Client: The target is the cell wall assembly/cell proliferation coordinating protein, a KNR4-like protein from Ruminococcus.

Target sequence: MYIPDIPNNNLKPQLEELVYIASKIDTEVSEDDKYSLIFYFNASATEEEIKNLEKEIDTSLPIGYKEFLFFSNGAQLCGHYAEFSNTARVAKINKLKKTPDFPEDYIIIAKIIGDGEILCFSKETGKIIRYYDGREITFDDFYLAFRWLLELIRNSAEEYVDL

Starting minibinder: GKVYIPPYKLSKEERKEFYIKSKEFEKEVREYVKDNYPDKEIDDIDVRLYEEDGDKVYEFIVYFEDGDRITINFRVR

Here is the predicted structure of the unmutated complex.
């Protein structure tokens, strides 16, 4: 399993936990069970890729989300728990996956919890939103959203391995 | 109506079944699209699991490169 270098930023402790969980699953879980717990990481986003995305969506990215992209430019985390799109894909999906009744200010960045829910951020507030069928749960920043996601991943992994 | 079932609420065995069934149904979705929408290119396919009247329903949303979308459901008892 490819694992990018963890950048020295404020997201580092959470990324260390993520990598620890991913590595435990990769080494200790059977192939039959591991298939539903897939972790997939990409090469880190470059500064240019970040700037191109910010230009395409006409806003700056939330700081914690940008820090995540400098670890992995998109990722699949524990099967369907989170599928973060890469920077080029984020630009495309916000043109293609938005319905007319979807909030115009929200930028879709991931699928969460079995594709029934999306993760987005608000261009107006910089907050992170879990969005499902007109309902919203808001996090003040990406660090809080990612902590919540890590808790889901940890709880699932603990059914298979000792953490 | 349909009640969404997030994967983290499924048992270990139910999550495995969901993943396997989703991959099997996705193959059928892609064949259906090839047969019925031959001029379109698929951009992405999403799947959601619901429960309705005691049945599991796998709802697939197919996103096309041109911005169109369709929905295809599979009901499993």
């Amino acid at each position: 399993m490819y694992i990018p270098d963890i950048p020295n930023n404020n997201l580092k402790p959470q990324l260390e936990e993520l990598v620890y969980i991913a590595s435990k699953i990769d080494t200790e879980v059977s192939e039959d069970d591991k298939y539903s717990l897939i972790f997939y990481f990409n090469a880190s986003a470059t500064e240019e890729e970040i700037k191109n995305l910010e230009k395409e969506i006409d806003t700056s990215l939330p700081i914690g989300y940008k820090e995540f992209l400098f670890f992995s430019n998109g990722a699949q985390l524990c099967g369907h728990y989170a599928e973060f799109s890469n920077t080029a894909r984020v630009a495309k999906i916000n043109k293609l996956k938005k319905t007319p009744d979807f909030p115009e200010d929200y930028i879709i960045i991931a699928k969460i919890i079995g594709d029934g829910e999306i993760l987005c951020f608000s261009k107006e507030t910089g907050k992170i939103i879990r969005y499902y069928d007109g309902r919203e749960i808001t996090f003040d920043d990406f660090y809080l959203a990612f902590r919540w996601l890590l808790e889901l991943i940890r709880n699932s992994a603990e059914e298979y391995v000792d953490l | 109506g349909k009640v969404y079932i997030p994967p983290y609420k499924l048992s270990k065995e139910e999550r495995k079944e969901f993943y396997i069934k989703s991959k099997e149904f996705e193959k059928e979705v892609r064949e259906y699209v090839k047969d019925n929408y031959p001029d379109k290119e698929i951009d992405d396919i999403d799947v959601r699991l619901y429960e309705e009247d005691g049945d599991k329903v796998y709802e697939f949303i197919v996103y096309f490169e041109d911005g169109d979308r369709i929905t295809i459901n599979f009901r499993v008892r």

Consultant: All structures and binding effects here are predictions, not measurements, and may be mistaken.

Client: The first candidate changes the binder with p.Pro7Trp and p.Arg48Tyr. Pro7, in a loop, rests on the target's Ile113 and Gly114. Arg48, in the first strand, touches the target's Gly116 and hydrogen-bonds to its Asp115 backbone. What happens?

Consultant: It ranks better and becomes the baseline. Trp7 spreads over the target's Ser36, His80, Tyr81 and Ile113, forming a backbone hydrogen bond with the last, while Tyr48 lies against Asp115 and Gly116. The binder's Arg15 also gains hydrogen bonds. Both rings probably bury more surface.

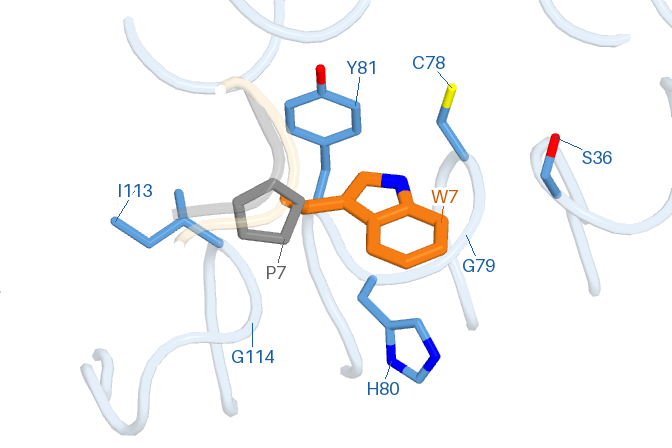
p.Pro7Trp near the target's Ser36, His80, Tyr81 and Ile113, with the old side chain gray, the new orange and target residues blue. Dashes in these pictures mark polar contacts in a single prediction; the text counts only contacts that most of the models share.

Client: What about p.Ile20Trp? Ile20, in the first helix, has no consistent contact with the target.

Consultant: Predicted binding is stronger, so Trp20 joins the baseline. It reaches the target's Tyr35, probably because the broad indole spans a gap that isoleucine cannot.

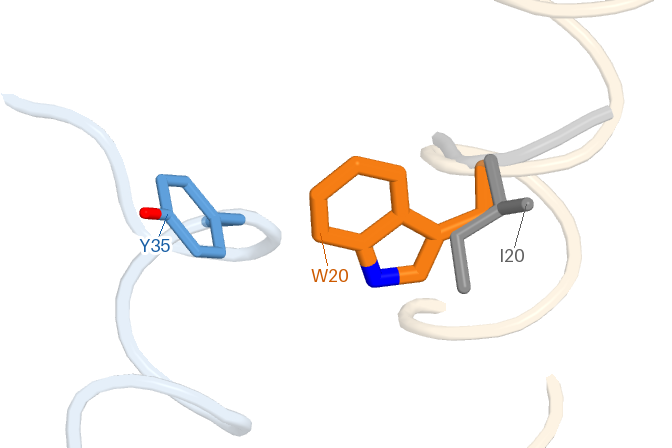
p.Ile20Trp beside the target's Tyr35.

Client: Next are p.Tyr19Arg and p.Asp46Phe. Helical Tyr19 touches the target's Tyr35 and Ile38; Asp46, in the first strand, forms salt bridges with its Lys97 and Lys111.

Consultant: This ranks far worse, and no reliable binding pose emerges. Putting a charge against nonpolar side chains could hurt, as could removing the lysines' acidic partner.

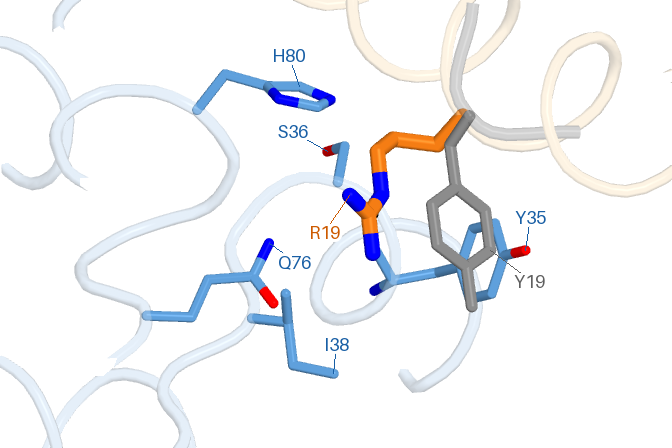
p.Tyr19Arg near the target's Tyr35, Ser36 and Ile38.

Client: And p.Pro6Asn, p.Trp7Asn and p.Lys16Ser? Pro6 touches the target's Asp115, Trp7 covers its Ser36, His80 and Tyr81, and helical Lys16 pairs with its Asp32 and Asp33.

Consultant: They are predicted to destabilize the complex greatly. Asn6 touches the target's Ile113, but Asn7 retains only the backbone hydrogen bond, and Ser16 has no lasting partner. Lost packing and lost charge pairing may both contribute.

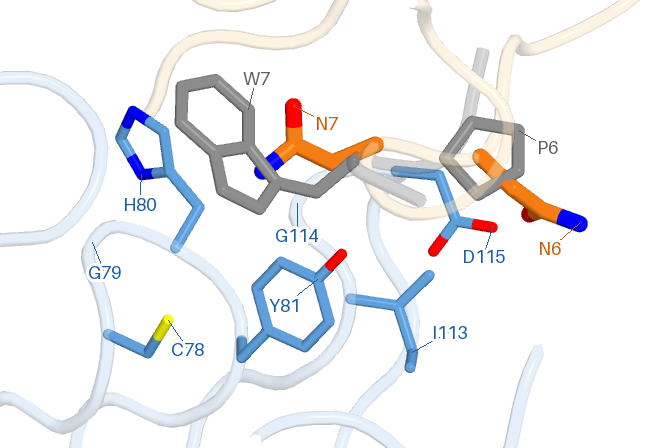
p.Trp7Asn and p.Pro6Asn near the target's His80, Tyr81, Ile113 and Asp115.

Client: Consider p.Arg15Phe with p.Trp20Ile. Helical Arg15 hydrogen-bonds to the target's Tyr81 and Ser156 and pairs with its Glu159. Trp20 leans on its Tyr35.

Consultant: Predicted binding is much weaker, without a dependable pose. Earlier designs dock with Ile20, so I suspect mainly Phe15, which can supply neither arginine's charge nor its hydrogen bonds.

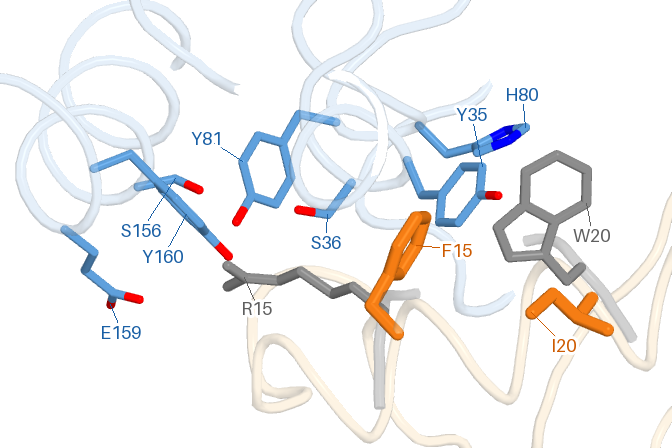
p.Arg15Phe and p.Trp20Ile with the target's Tyr35, Tyr81, Ser156 and Glu159.

Client: How about p.Ile5Thr, p.Glu52Asp and p.Gly67Val? Ile5 grazes the target's Gly114 and Asp115, Glu52 has no regular contact, and Gly67, in the third strand, just brushes its Leu96.

Consultant: The candidate ranks better, and all three carry forward. Val67 packs against the target's Leu96, as the binder's Tyr63 now does, while Thr5 and Asp52 add no contacts. Covering that leucine is a plausible explanation, though the mutations are not separated.

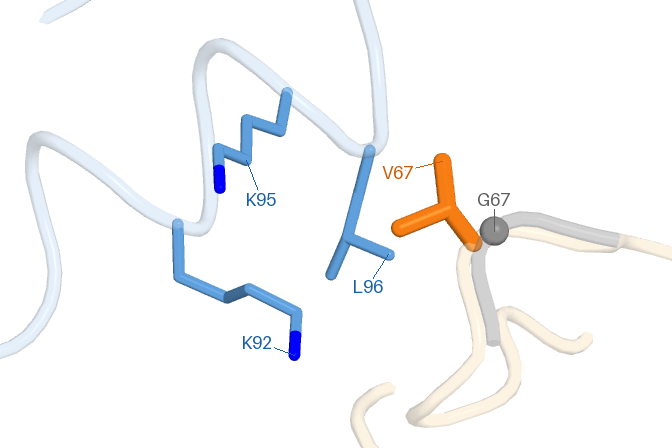
p.Gly67Val near the target's Lys92, Lys95 and Leu96.

Client: Now p.Lys16Ala, p.Asp46Thr and p.Glu65Phe. Lys16 pairs with the target's Asp32 and Asp33, Asp46 with its Lys97 and Lys111, and the loop residue Glu65 with its Lys92.

Consultant: The ranking is far worse, and the binder finds no convincing placement. Stripping complementary charges from several sites at once is the likely cause.

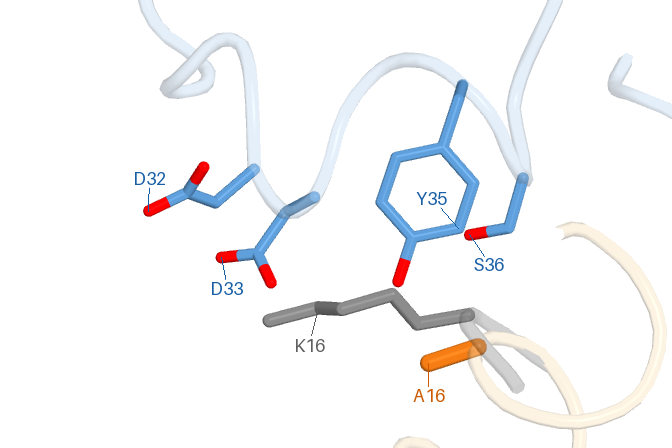
p.Lys16Ala near the target's Asp32 and Asp33.

Client: What of p.Pro6Trp, p.Trp7Asn and p.Tyr48Glu? Pro6 meets the target's Asp115, Trp7 its Ser36, His80 and Tyr81, and Tyr48 its Gly114 through Gly116.

Consultant: Much weaker binding is predicted. Trp6 touches the target's Ile113, Asp115 and Glu117, but Asn7 contacts only Ile113, and Glu48 brings negative charge beside Asp115. The binder's Arg15 also loses its hydrogen bonds. A neighboring tryptophan apparently cannot offset these changes.

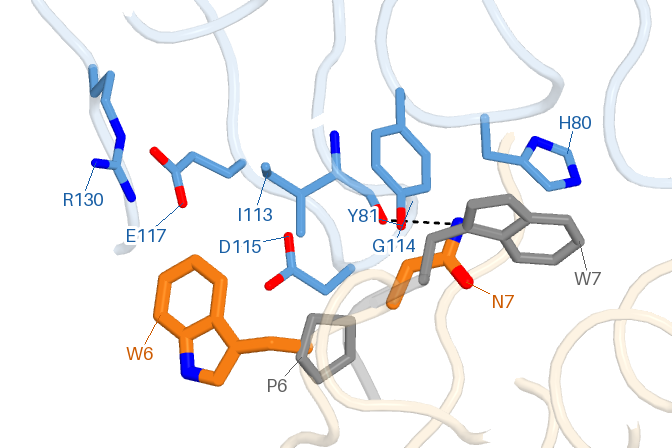
p.Trp7Asn and p.Pro6Trp near the target's Tyr81, Ile113, Asp115 and Glu117.

Client: Take p.Lys12Phe alone. Lys12, in the first helix, lies along the target's Glu159 and Tyr160 and hydrogen-bonds to the Glu159 backbone.

Consultant: It is predicted to destabilize the complex. Phe12 touches the target's Asp33, Ser36, Leu37 and Tyr160, but the hydrogen bond disappears, along with the salt bridge from the binder's Arg15 to Glu159. Those polar links seem worth more than the added packing.

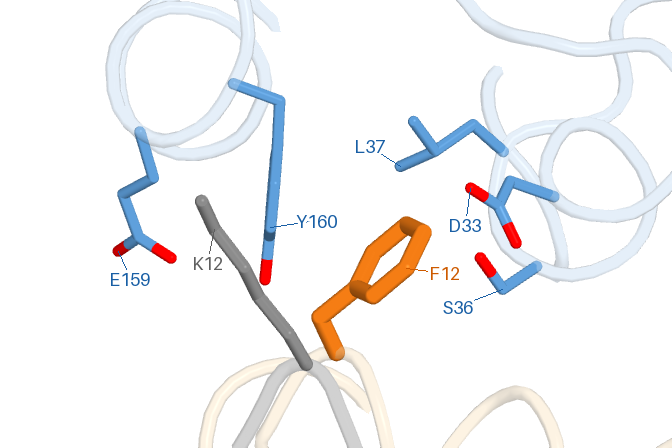
p.Lys12Phe among the target's Asp33, Leu37, Glu159 and Tyr160.

Client: Then p.Asp43Ala with p.Tyr48Arg? Asp43, in the first strand, pairs with the target's Arg89 and Lys92 and touches its Leu96. Tyr48 covers its Gly114 through Gly116.

Consultant: That ranks worse. Ala43 makes only a backbone hydrogen bond to the target's Arg89, and Arg48 touches Asp115 and Gly116 but misses Gly114. Either the lost salt bridges or the lost ring could be responsible.

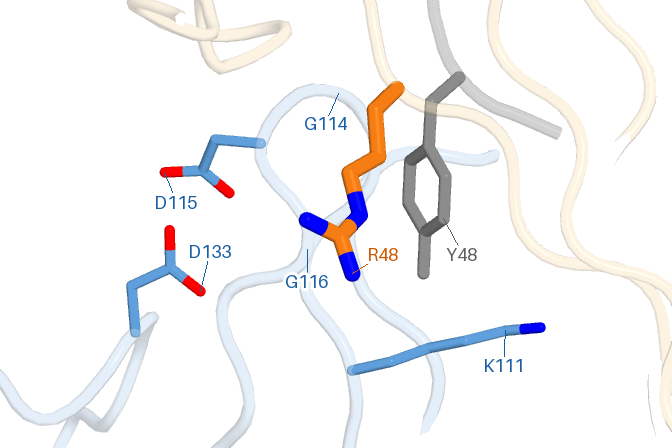
p.Tyr48Arg near the target's Gly114, Asp115 and Gly116.

Client: What follows from p.Arg15Gly and p.Glu65Arg? Arg15 links the target's Tyr81, Ser156 and Glu159, while Glu65 holds its Lys92 through a salt bridge and a backbone hydrogen bond.

Consultant: Predicted binding is far weaker, with no trustworthy pose. Glycine removes the polar network and may loosen the helix, while Arg65 would bring like charge toward the target's Lys92.

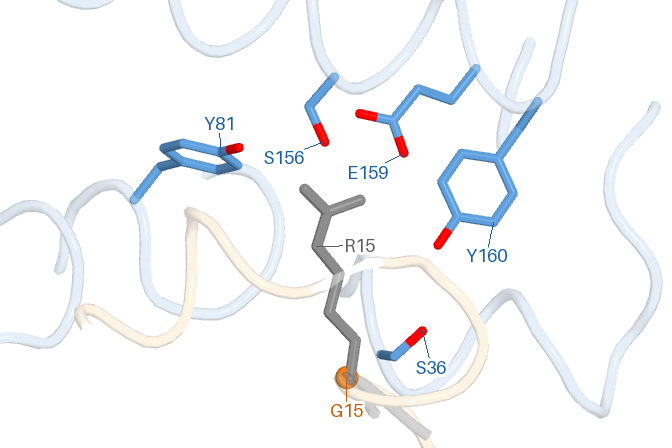
p.Arg15Gly laid onto the earlier design's pose, near the target's Tyr81, Ser156 and Glu159.

Client: Another combines p.Tyr4Trp, p.Phe18Leu and p.Phe64Trp. Tyr4, in a loop, touches the target's Asp115, helical Phe18 its His80, and Phe64, in the second strand, skims its Leu96.

Consultant: It ranks much worse. Trp4 hydrogen-bonds to the target's Asp115 and reaches Tyr132, Leu18 loses His80, and Trp64 stays peripheral. The binder's Trp7 also loses its Ser36 contact and backbone hydrogen bond, so a displaced loop may share the blame.

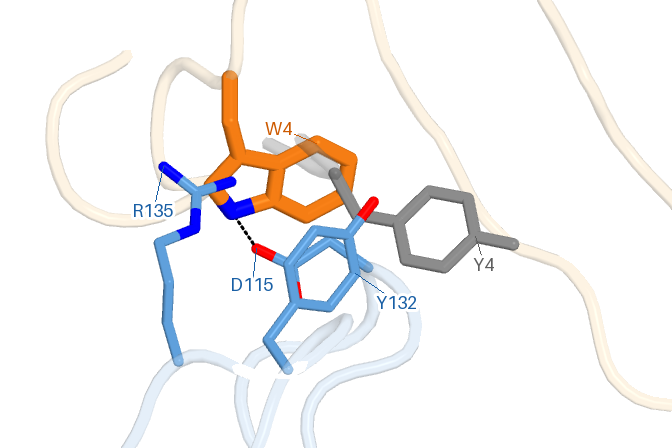
p.Tyr4Trp near the target's Asp115 and Tyr132, with the old binder laid onto the new pose.

Client: And p.Trp7Val by itself? Trp7 sits against the target's Ser36, His80 and Tyr81, with its backbone bonded to Ile113.

Consultant: Binding is predicted to be weaker. Val7 keeps that bond and touches the target's Tyr81 and Ile113, but no longer Ser36 or His80. A small hydrophobic group seems unable to fill this site.

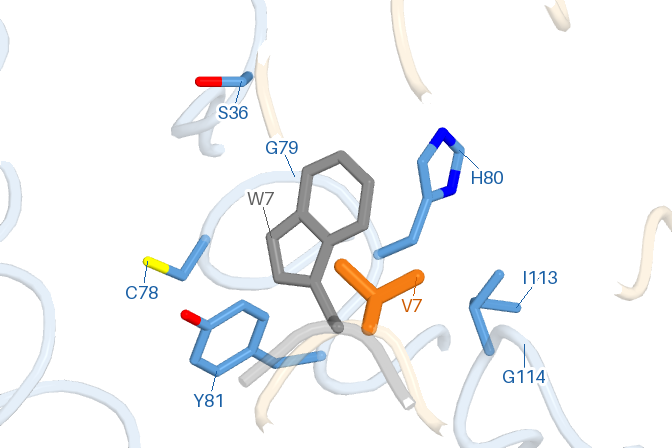
p.Trp7Val near the target's Ser36, His80, Tyr81 and Ile113.

Client: Next come p.Lys2Glu, p.Lys16Leu and p.Tyr63His. Lys2 hardly reaches the target's Tyr132, Lys16 pairs with its Asp32 and Asp33, and Tyr63, in the second strand, rests on its Leu96 and Lys97.

Consultant: The combination ranks worse. Glu2 gains a backbone hydrogen bond to the target's Tyr132, but Leu16 touches Asp33 and Ser36 without salt bridges, and His63 loses steady contact. Those losses probably outweigh the gain.

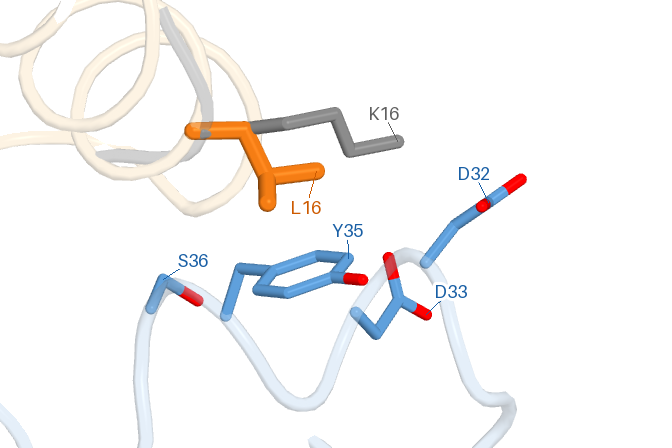
p.Lys16Leu near the target's Asp32, Asp33 and Ser36.

Client: How do p.Trp7Leu and p.Trp20Lys fare? Trp7 covers the target's Ser36, His80 and Tyr81, and Trp20 its Tyr35.

Consultant: Together they are predicted to destabilize the complex. Leu7 touches the target's His80, Tyr81, Ile113 and Gly114, and Lys20 still meets Tyr35. However, the binder's Tyr8 and Arg15 lose their contacts with Tyr81. Aliphatic chains may fit these surfaces less snugly than rings.

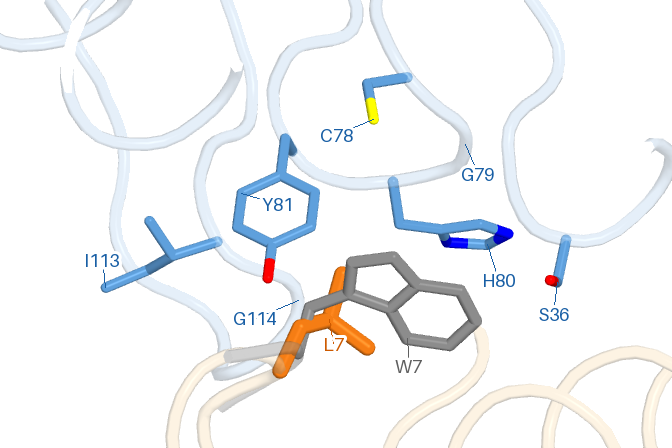
p.Trp7Leu near the target's His80, Tyr81, Ile113 and Gly114.

Client: What about p.Asp43Glu? Asp43 forms salt bridges with the target's Arg89 and Lys92 and touches its Leu96.

Consultant: The ranking is essentially unchanged, so Asp43 stays. Glu43 touches all three and adds a backbone hydrogen bond to the target's Arg89, but keeps only the Arg89 salt bridge. Either acid appears to suit this basic patch.

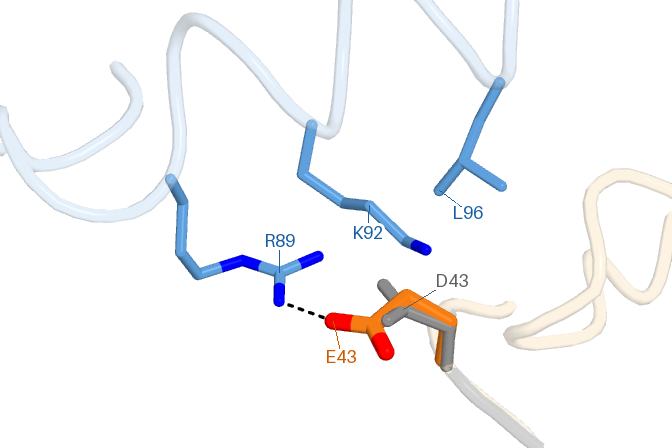
p.Asp43Glu with the target's Arg89, Lys92 and Leu96.

Client: And p.Glu65Ile? Glu65 has both a salt bridge and a backbone hydrogen bond to the target's Lys92.

Consultant: Predicted binding is about the same, and the baseline keeps Glu65. Ile65 retains just the backbone bond, suggesting that the salt bridge adds little. The earlier setbacks involving this position may therefore owe more to the accompanying mutations.

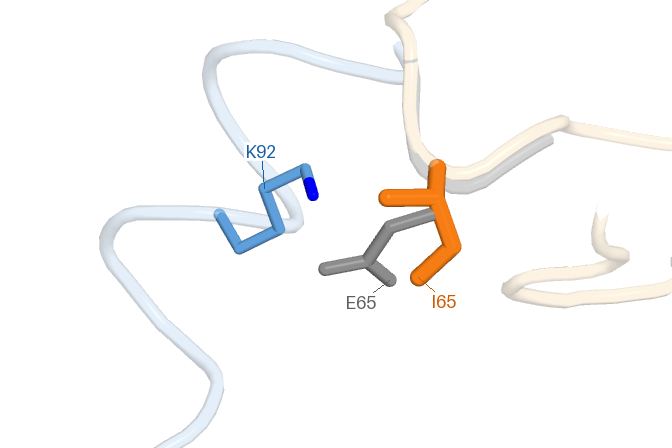
p.Glu65Ile beside the target's Lys92.

Client: Consider p.Pro6Lys, p.Lys12Trp and p.Tyr19Met. Pro6 touches the target's Asp115, Lys12 its Glu159 and Tyr160, and Tyr19 its Tyr35.

Consultant: This ranks worse. Lys6 pairs with the target's Asp115, Trp12 reaches Val29, Asp33, Leu37 and Tyr160, and Met19 touches Tyr35, Ser36 and His80. Yet position 12 again gives up Glu159, and the binder's Trp20 leaves Tyr35, which may cancel those gains.

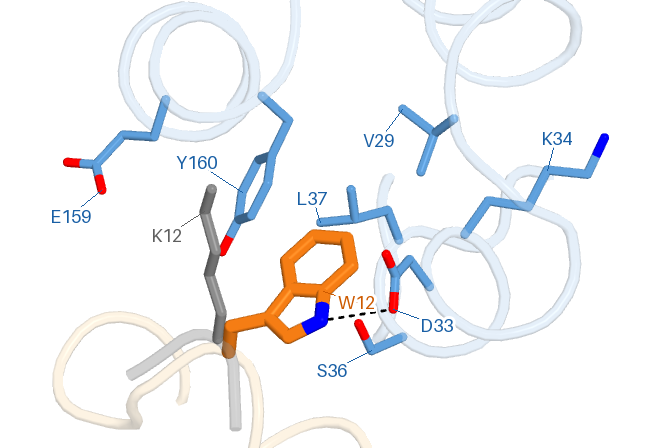
p.Lys12Trp near the target's Val29, Asp33, Leu37, Glu159 and Tyr160.

Client: What does p.Tyr48Phe do? Tyr48 lies across the target's Gly114, Asp115 and Gly116.

Consultant: It ranks about level with the baseline, which keeps Tyr48. Phe48 covers the same residues, so the hydroxyl looks dispensable; a flat ring probably suits this glycine-rich loop.

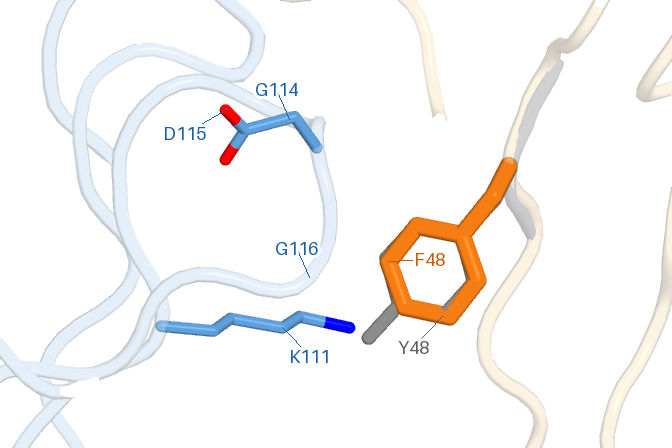
p.Tyr48Phe over the target's Gly114, Asp115 and Gly116.

Client: Which design is best overall?

Consultant: The baseline carrying p.Ile5Thr, p.Pro7Trp, p.Ile20Trp, p.Arg48Tyr, p.Glu52Asp and p.Gly67Val. It ranks far better than the start, and its interface is predicted with confidence.

Final sequence: GKVYTPWYKLSKEERKEFYWKSKEFEKEVREYVKDNYPDKEIDDIDVYLYEDDGDKVYEFIVYFEDVDRITINFRVR

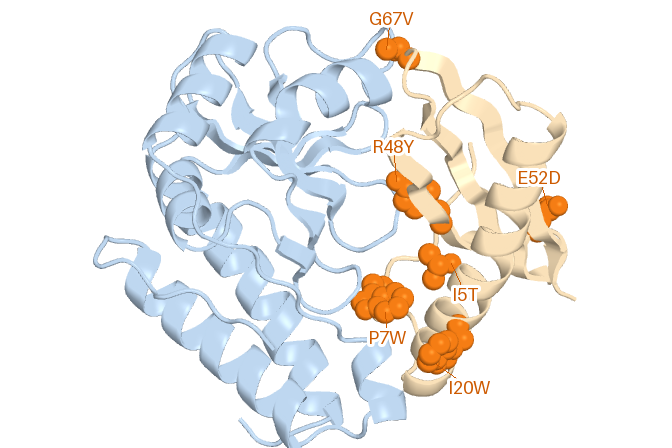
The final complex, with the target pale blue, the binder pale orange and side chains differing from the start as orange spheres.

Client: So what does this target want from a binder?

Consultant: The predictions favor aromatic packing combined with matched charges. Tryptophan suits binder position 7, against the target's Ser36, His80 and Tyr81, and position 20, against its Tyr35. Tyrosine or phenylalanine suits position 48, over its Gly114 through Gly116. Less certainly, Val67 and Tyr63 help by covering the target's Leu96, and Phe18 and Tyr19 by meeting its His80 and Tyr35.

On the binder's helix, they favor Lys12 and Arg15 toward the target's Glu159, and Lys16 toward its Asp32 and Asp33. On the first strand, they favor acids at 43 and 46, facing the target's Arg89, Lys92, Lys97 and Lys111. The evidence for 15, 16, 46 and keeping an acid at 43 comes from combined mutations, while position 65 tolerates isoleucine.

They disfavor shrinking Trp7, replacing the helix's basic residues with uncharged ones, and adding bulk at the expense of polar links to the target.